The target is an IS66 Orf2 family protein from an uncultured bacterium, possibly a single domain of it.

Target sequence: MFINESEIESIYLYKEAIDFRNGINGLSIFVERELEKNLFSRSLFVFINRNKSKLKVLYWDDNGFCLWQKRLEKSKYSWPIHMSSDKTIALTIQQFKWMLEGFNLRYWKPHEVLKYEKII

Starting nanobody sequence: QVQLVESGGGLVQAGGSLRLSCAASRSISNISPFGWYRQAPGKQRELVADIKNDDKANYADSVKGRFTIARDNAKNTAYLQMNSLKPEDTAVYYCNAFDKSDGVRVLWGQGTQVTVSS

The target's site has a helical face (Gly26, Ile29, Phe30, Arg33, Glu34), a strand residue (Tyr14) and loop residues (Ala17, Ile18, Asp19, Arg21, Asn22, Glu36, Arg50, Lys87). Numbering runs sequentially along each chain, without an antibody scheme. Every structure and outcome here comes from computer prediction, with nothing measured in an assay. Mutations are always in the nanobody, and each mutant is compared with the parent sequence, the best design so far.

Problem: What does Asp50→Phe in CDR2 do to the complex?

Solution: It is predicted to destabilize it. Asp50 forms a salt bridge with the target's Arg33, and the mutant cannot be placed reliably on the target. A neutral ring probably cannot stand in for the negative charge.

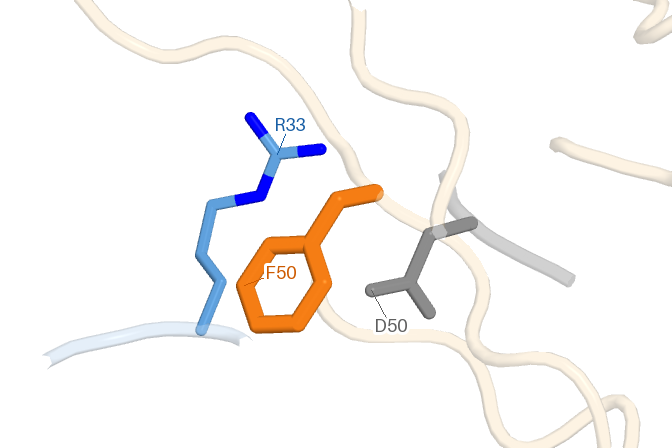
Asp50→Phe beside the target's Arg33, with the old side chain gray, the new one orange and target residues blue. Throughout, dashed lines are the polar contacts of just the one model drawn; only those that persist from model to model count as bonds in the text.

Problem: How do Asp102→Ser and Arg105→Ala, both in CDR3, fare together?

Solution: The pair is predicted to destabilize the complex. Asp102 makes a salt bridge with the target's Arg50, and Arg105 makes one with its Asp19, though close to the like-charged Arg21. Both charges go and the binding mode becomes uncertain, so either loss could be responsible. The parent sequence stays.

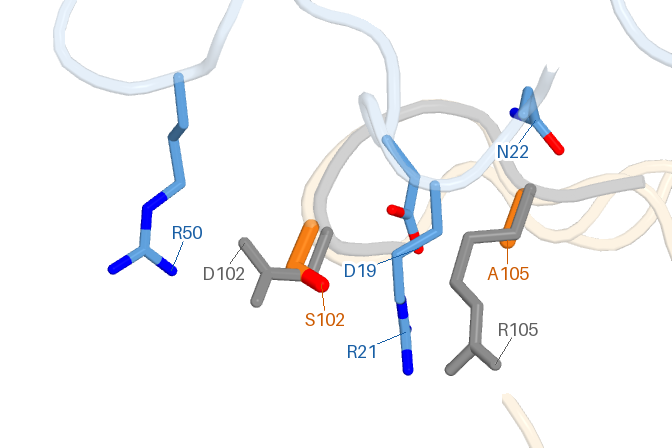
Asp102→Ser and Arg105→Ala with the target's Asp19, Arg21, Asn22 and Arg50.

Problem: What follows from Phe98→Arg in CDR3?

Solution: Destabilization is predicted. Phe98 lies against Ile29, Phe30 and Arg33 on the target's helical face, and the mutant has no dependable placement. A charged side chain probably suits this largely hydrophobic patch poorly.

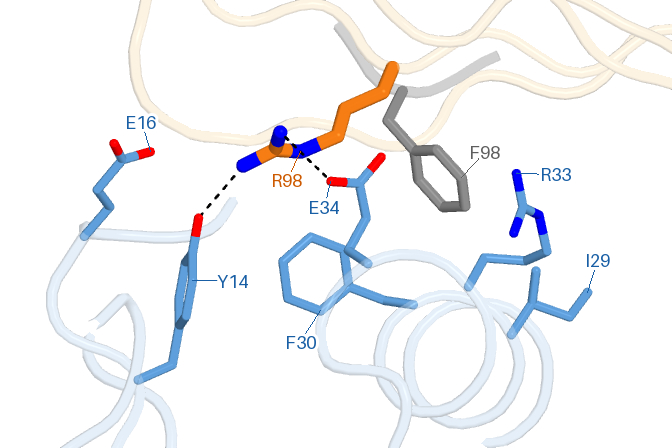
Phe98→Arg near the target's Ile29, Phe30, Arg33 and Glu34.

Problem: What happens with Asp50→Trp in CDR2 plus Arg105→Ser in CDR3?

Solution: This mutant is predicted to destabilize the complex. Neither new residue can keep its predecessor's salt bridge, to the target's Arg33 and Asp19 respectively, and no clear arrangement emerges. The result fits a need for acid at nanobody position 50 without isolating it.

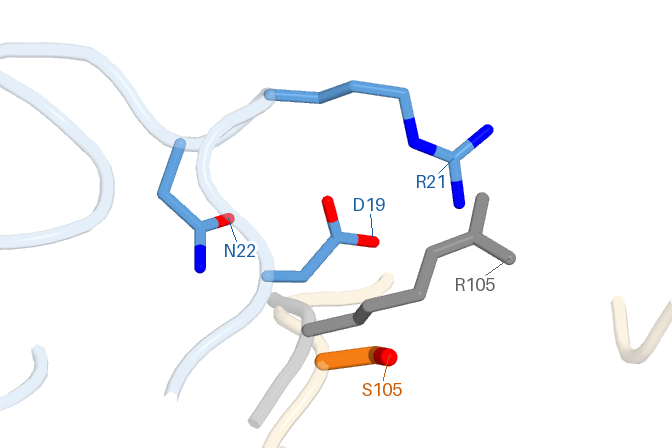
Arg105→Ser with the target's Asp19, Arg21 and Asn22.

Problem: What is the effect of Phe98→Met with Arg105→Lys in CDR3?

Solution: Together they are predicted to destabilize the complex, and its geometry is left in doubt. Methionine stays hydrophobic but offers the target's Ile29 and Phe30 no flat ring. Lysine stays positive but has fewer hydrogen-bond donors for the target's Asp19. Either difference might matter.

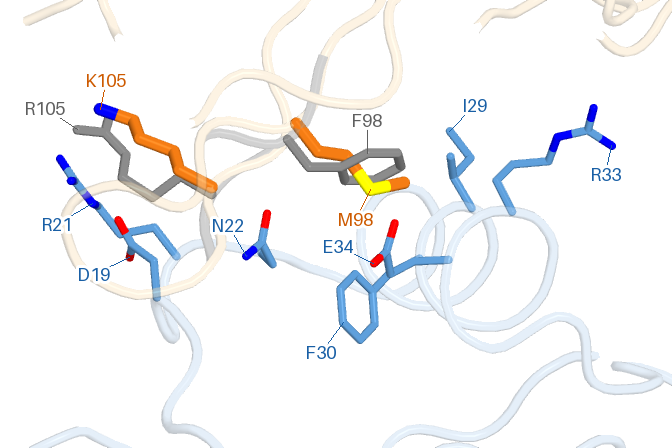
Phe98→Met and Arg105→Lys near the target's Asp19, Arg21, Ile29 and Phe30.

Problem: How does the complex respond to Val106→Arg in CDR3?

Solution: The mutation is predicted to stabilize it, and this mutant becomes the parent sequence. Val106 has a backbone hydrogen bond to the target's Asn22 and rests on its Gly26, whereas arginine only grazes that area. The nanobody's Trp108 also loses contact with the target's Ile29. Local contacts therefore do not explain the gain. It may come from farther away, where the nanobody's Ser32 and Lys52 gain hydrogen bonds to the side chain and backbone, respectively, of the target's Glu34.

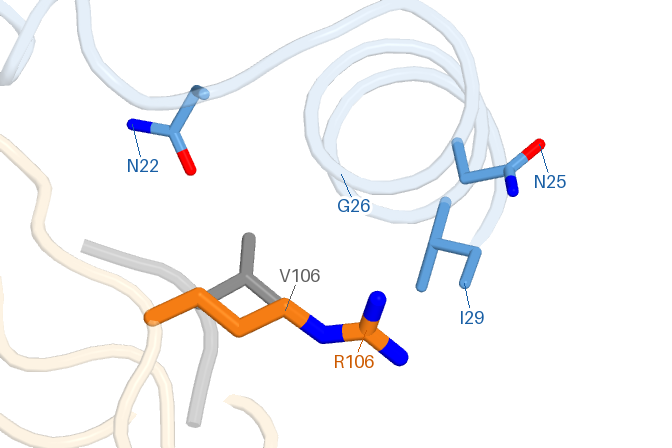
Val106→Arg with the target's Asn22, Asn25, Gly26 and Ile29.

Problem: What does Ser32→His in CDR1 bring?

Solution: It is predicted to destabilize the complex strongly. Ser32 hydrogen-bonds to the target's Glu34, and with histidine the nanobody finds no trustworthy position. The ring may be too bulky for a spot that a small hydroxyl fits.

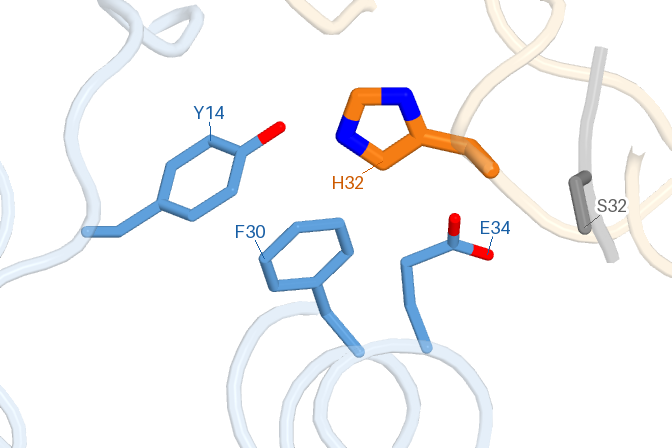
Ser32→His near the target's Tyr14, Phe30 and Glu34.

Problem: How does Lys52→Gln in CDR2 compare with the parent sequence?

Solution: A large destabilization is predicted, with no reliable structure for the complex. Lys52 leans on the target's Glu34, hydrogen-bonds to its backbone and forms a salt bridge with Glu36. Glutamine can donate hydrogen bonds but is neutral, which suggests that the positive charge is valuable despite the target's nearby Lys87.

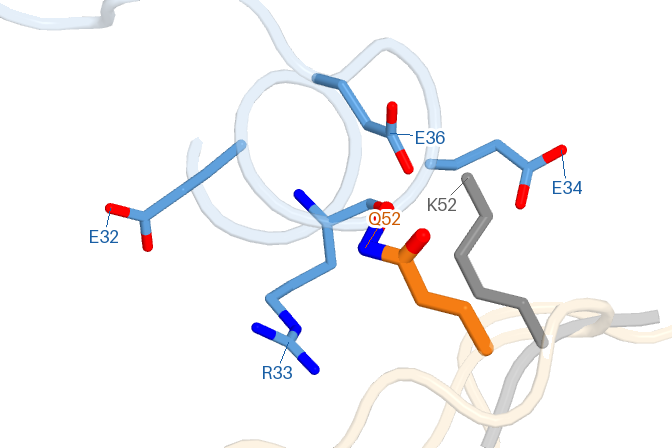
Lys52→Gln with the target's Glu32, Arg33, Glu34 and Glu36.

Problem: What does Phe98→Arg do now that the parent sequence carries Arg106?

Solution: Here it is predicted to destabilize the complex severely. Phe98 now covers the target's Gly26, Ile29 and Phe30, and replacing it again leaves the docking unresolved. Putting a charge on this nonpolar surface appears costly in both backgrounds.

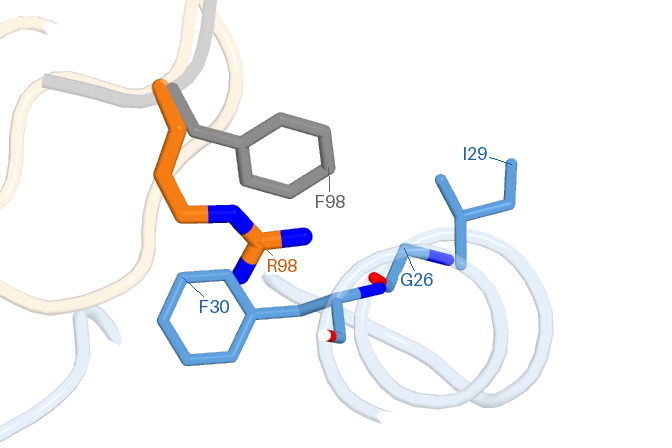
Phe98→Arg laid onto the parent's pose, with the target's Gly26, Ile29 and Phe30.

Problem: What comes of combining Asp50→Ser in CDR2 with Arg105→Ile in CDR3?

Solution: The combination is predicted to destabilize the complex greatly, and its placement is unreliable. Asp50 still pairs with the target's Arg33, while Arg105 now shows only an unfavorable closeness to the target's Arg21. That makes the lost acid the likelier cause, although the two mutations are not separated.

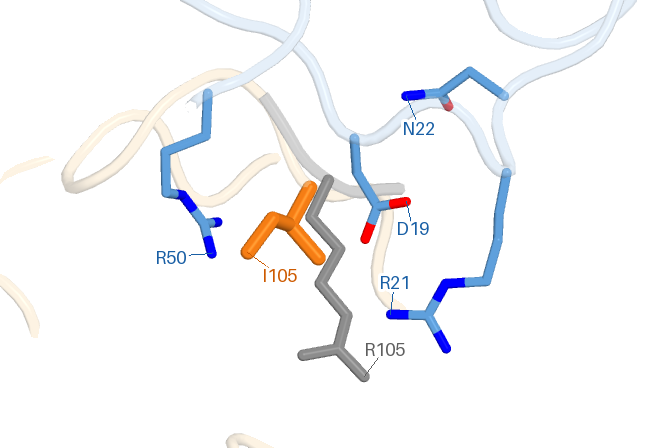
Arg105→Ile laid onto the parent's pose, with the target's Asp19, Arg21, Asn22 and Arg50.

Problem: What is the outcome of Gly103→Ala in CDR3?

Solution: Alanine is predicted to stabilize the complex and is carried into the parent sequence. Glycine only brushes the target's Ala17, Ile18, Asp19 and Arg50, while alanine sits snugly against them. The added methyl probably fills a small gap and may stiffen the loop, outweighing a lost backbone hydrogen bond between the nanobody's Asp102 and the target's Arg50.

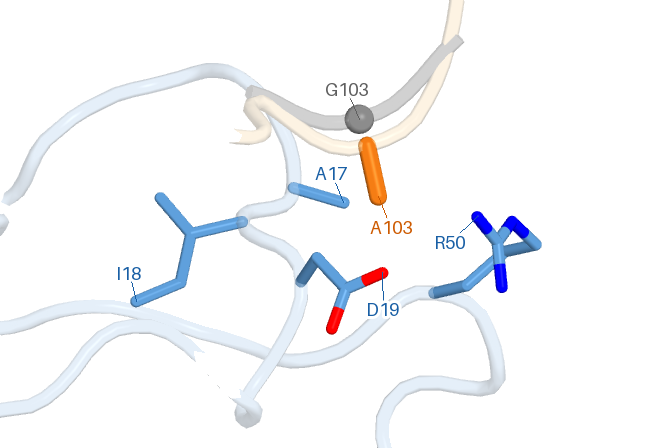
Gly103→Ala with the target's Ala17, Ile18, Asp19 and Arg50.

Problem: How does Ser32→Tyr in CDR1 fare?

Solution: The prediction is a sharp destabilization. Tyrosine keeps a hydroxyl but holds it much farther from the backbone, probably too far out to reproduce serine's bond to the target's Glu34. As with histidine, no convincing binding mode results.

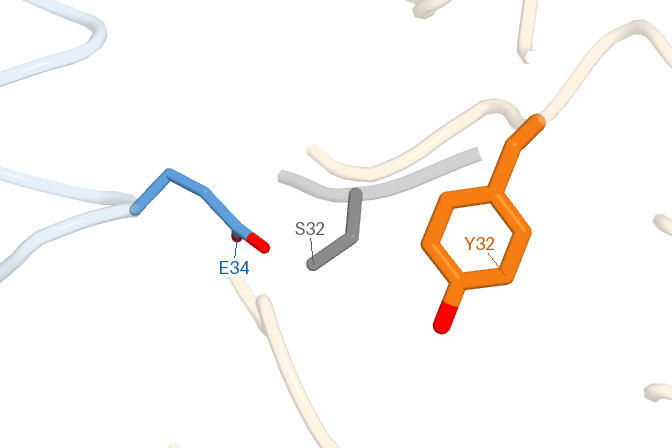
Ser32→Tyr laid onto the parent's pose, beside the target's Glu34.

Problem: What does Pro33→Ala in CDR1 change?

Solution: It is predicted to destabilize the complex markedly. Pro33 presses against the target's Glu34, and the mutant's position cannot be pinned down. Proline may both supply contact surface and hold the neighboring Ser32 in place.

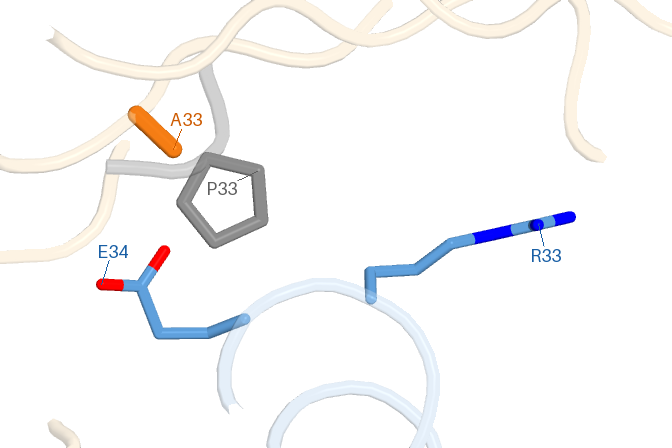
Pro33→Ala laid onto the parent's pose, with the target's Arg33 and Glu34.

Problem: What results from Phe98→Tyr together with Ala103→Gly in CDR3?

Solution: This mutant is predicted to destabilize the complex. Tyrosine keeps the ring's contacts with the target's Gly26, Ile29 and Phe30 and adds a hydrogen bond to the Gly26 backbone. Glycine, however, loosens the fit against the target's residues 17 to 19. Undoing the earlier alanine gain could account for the result, so tyrosine's own effect remains unknown.

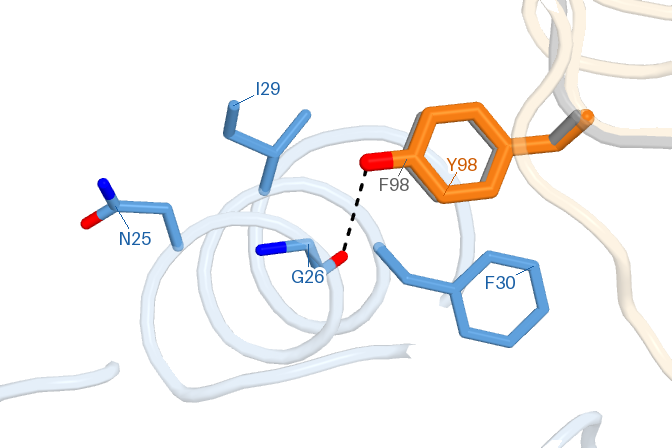
Phe98→Tyr with the target's Asn25, Gly26, Ile29 and Phe30.

Problem: What is the consequence of Arg106→Lys in CDR3?

Solution: Lysine is predicted to destabilize the complex heavily, leaving no credible placement. In the current parent sequence, Arg106 hydrogen-bonds to the target's Asn22 through its backbone, which lysine could also do. The contacts do not explain this loss.

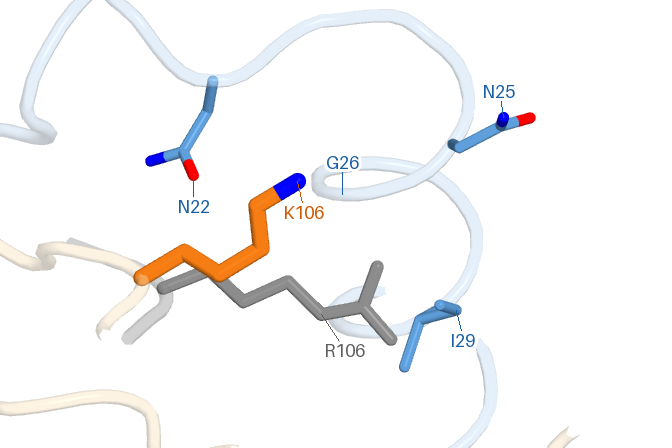
Arg106→Lys with the target's Asn22, Asn25, Gly26 and Ile29.

Problem: How do Lys100→Asp and Ala103→Phe in CDR3 affect the complex?

Solution: They are predicted to destabilize it substantially, and the arrangement becomes uncertain. Lys100 touches the target's Phe30 and forms a salt bridge with its Glu34, which aspartate would be expected to repel. Phenylalanine may also overfill the space that alanine occupies by the target's residues 17 to 19. The effects cannot be separated.

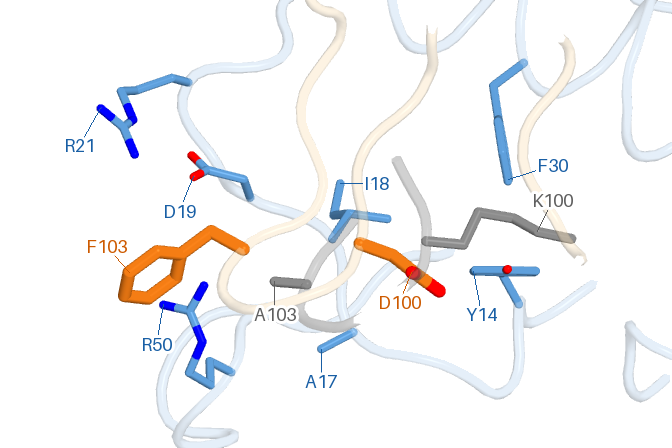
Lys100→Asp and Ala103→Phe laid onto the parent's pose, near the target's Ala17, Ile18, Asp19, Phe30 and Arg50.

Problem: What happens with Ser32→Glu in CDR1 and Arg106→Glu in CDR3?

Solution: The two are predicted to destabilize the complex. Glu106 keeps the backbone bond to the target's Asn22, but Glu32 trades a hydrogen bond to the target's Glu34 for a like-charge encounter. The nanobody's Phe98 and Lys100 lose contact with the target's Gly26 and Phe30, respectively, while its Pro33 gains contact with Arg33. Repulsion at position 32 is a plausible cause, though not an isolated one.

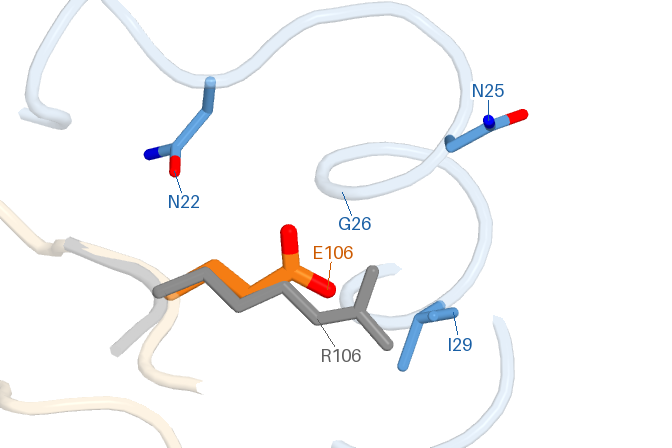
Arg106→Glu with the target's Asn22, Asn25, Gly26 and Ile29.

Problem: What do Asn58→Phe in CDR2 and Arg106→Val in CDR3 do together?

Solution: They are predicted to stabilize the complex, and both are kept. Asn58 hardly reaches the target's Arg33, whereas phenylalanine lies against it, a good setting for an aromatic ring. Val106 keeps the backbone bond to the target's Asn22 and regains contact with its Gly26. The nanobody's Pro33 and Trp108 also pick up the target's Arg33 and Ile29, respectively. Since arginine outperformed valine earlier, Phe58 may drive the gain, but it is never tested alone.

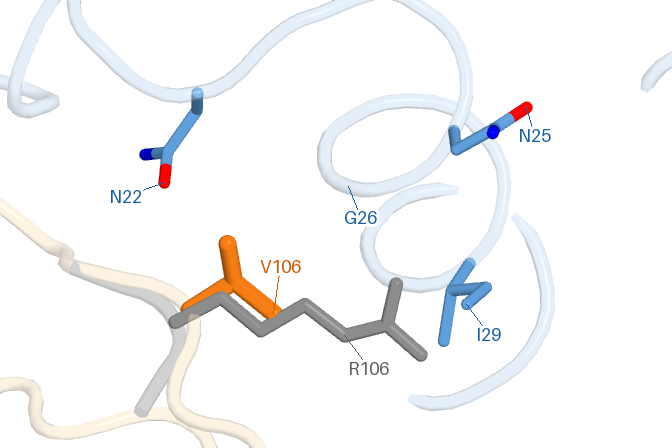
Arg106→Val with the target's Asn22, Asn25, Gly26 and Ile29.

This mutant is the best design overall. It differs from the start only by Asn58→Phe and Gly103→Ala, yet is predicted to form a far more stable complex, with a confidently modelled interface.

Final nanobody sequence: QVQLVESGGGLVQAGGSLRLSCAASRSISNISPFGWYRQAPGKQRELVADIKNDDKAFYADSVKGRFTIARDNAKNTAYLQMNSLKPEDTAVYYCNAFDKSDAVRVLWGQGTQVTVSS

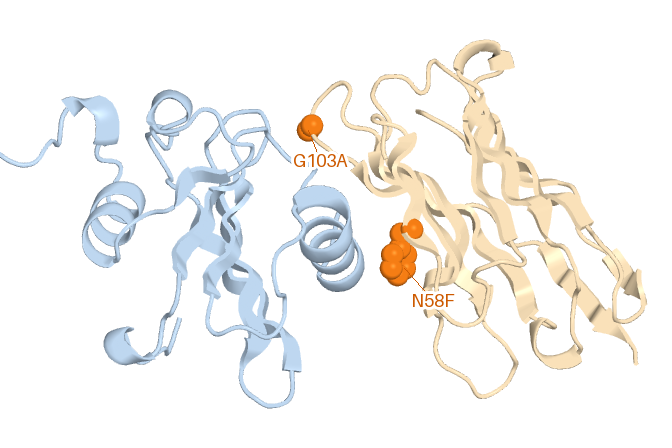
The whole final complex, with the target pale blue, the nanobody pale orange and the side chains that differ from the start as orange spheres.

Against this target, the predictions favor an aromatic ring at nanobody position 98 over the target's Gly26, Ile29 and Phe30. They favor acidic Asp50 against the target's Arg33, with Phe58 a likely helper. Around the target's Glu34 and Glu36, they favor small, hydrogen-bonding Ser32, rigid Pro33 and positive Lys52, and probably Lys100.

Along the target's residues 17 to 19, alanine is preferred to glycine at nanobody position 103. The neighboring Val104, never mutated, supplies backbone hydrogen bonds and hydrophobic contact with the target's Tyr14, Ile18 and Phe30. Asp102, facing the target's Arg50, and Arg105, beside its Asp19, are sensible to keep, although neither is tested alone. Position 106 accepts valine or arginine, depending on the background.

The predictions argue against a charge at position 98, rings at 32, neutral replacements at 50 or 52, alanine at 33 and lysine at 106. With less certainty, they also disfavor bulk at 103 and acids facing the target's Glu34.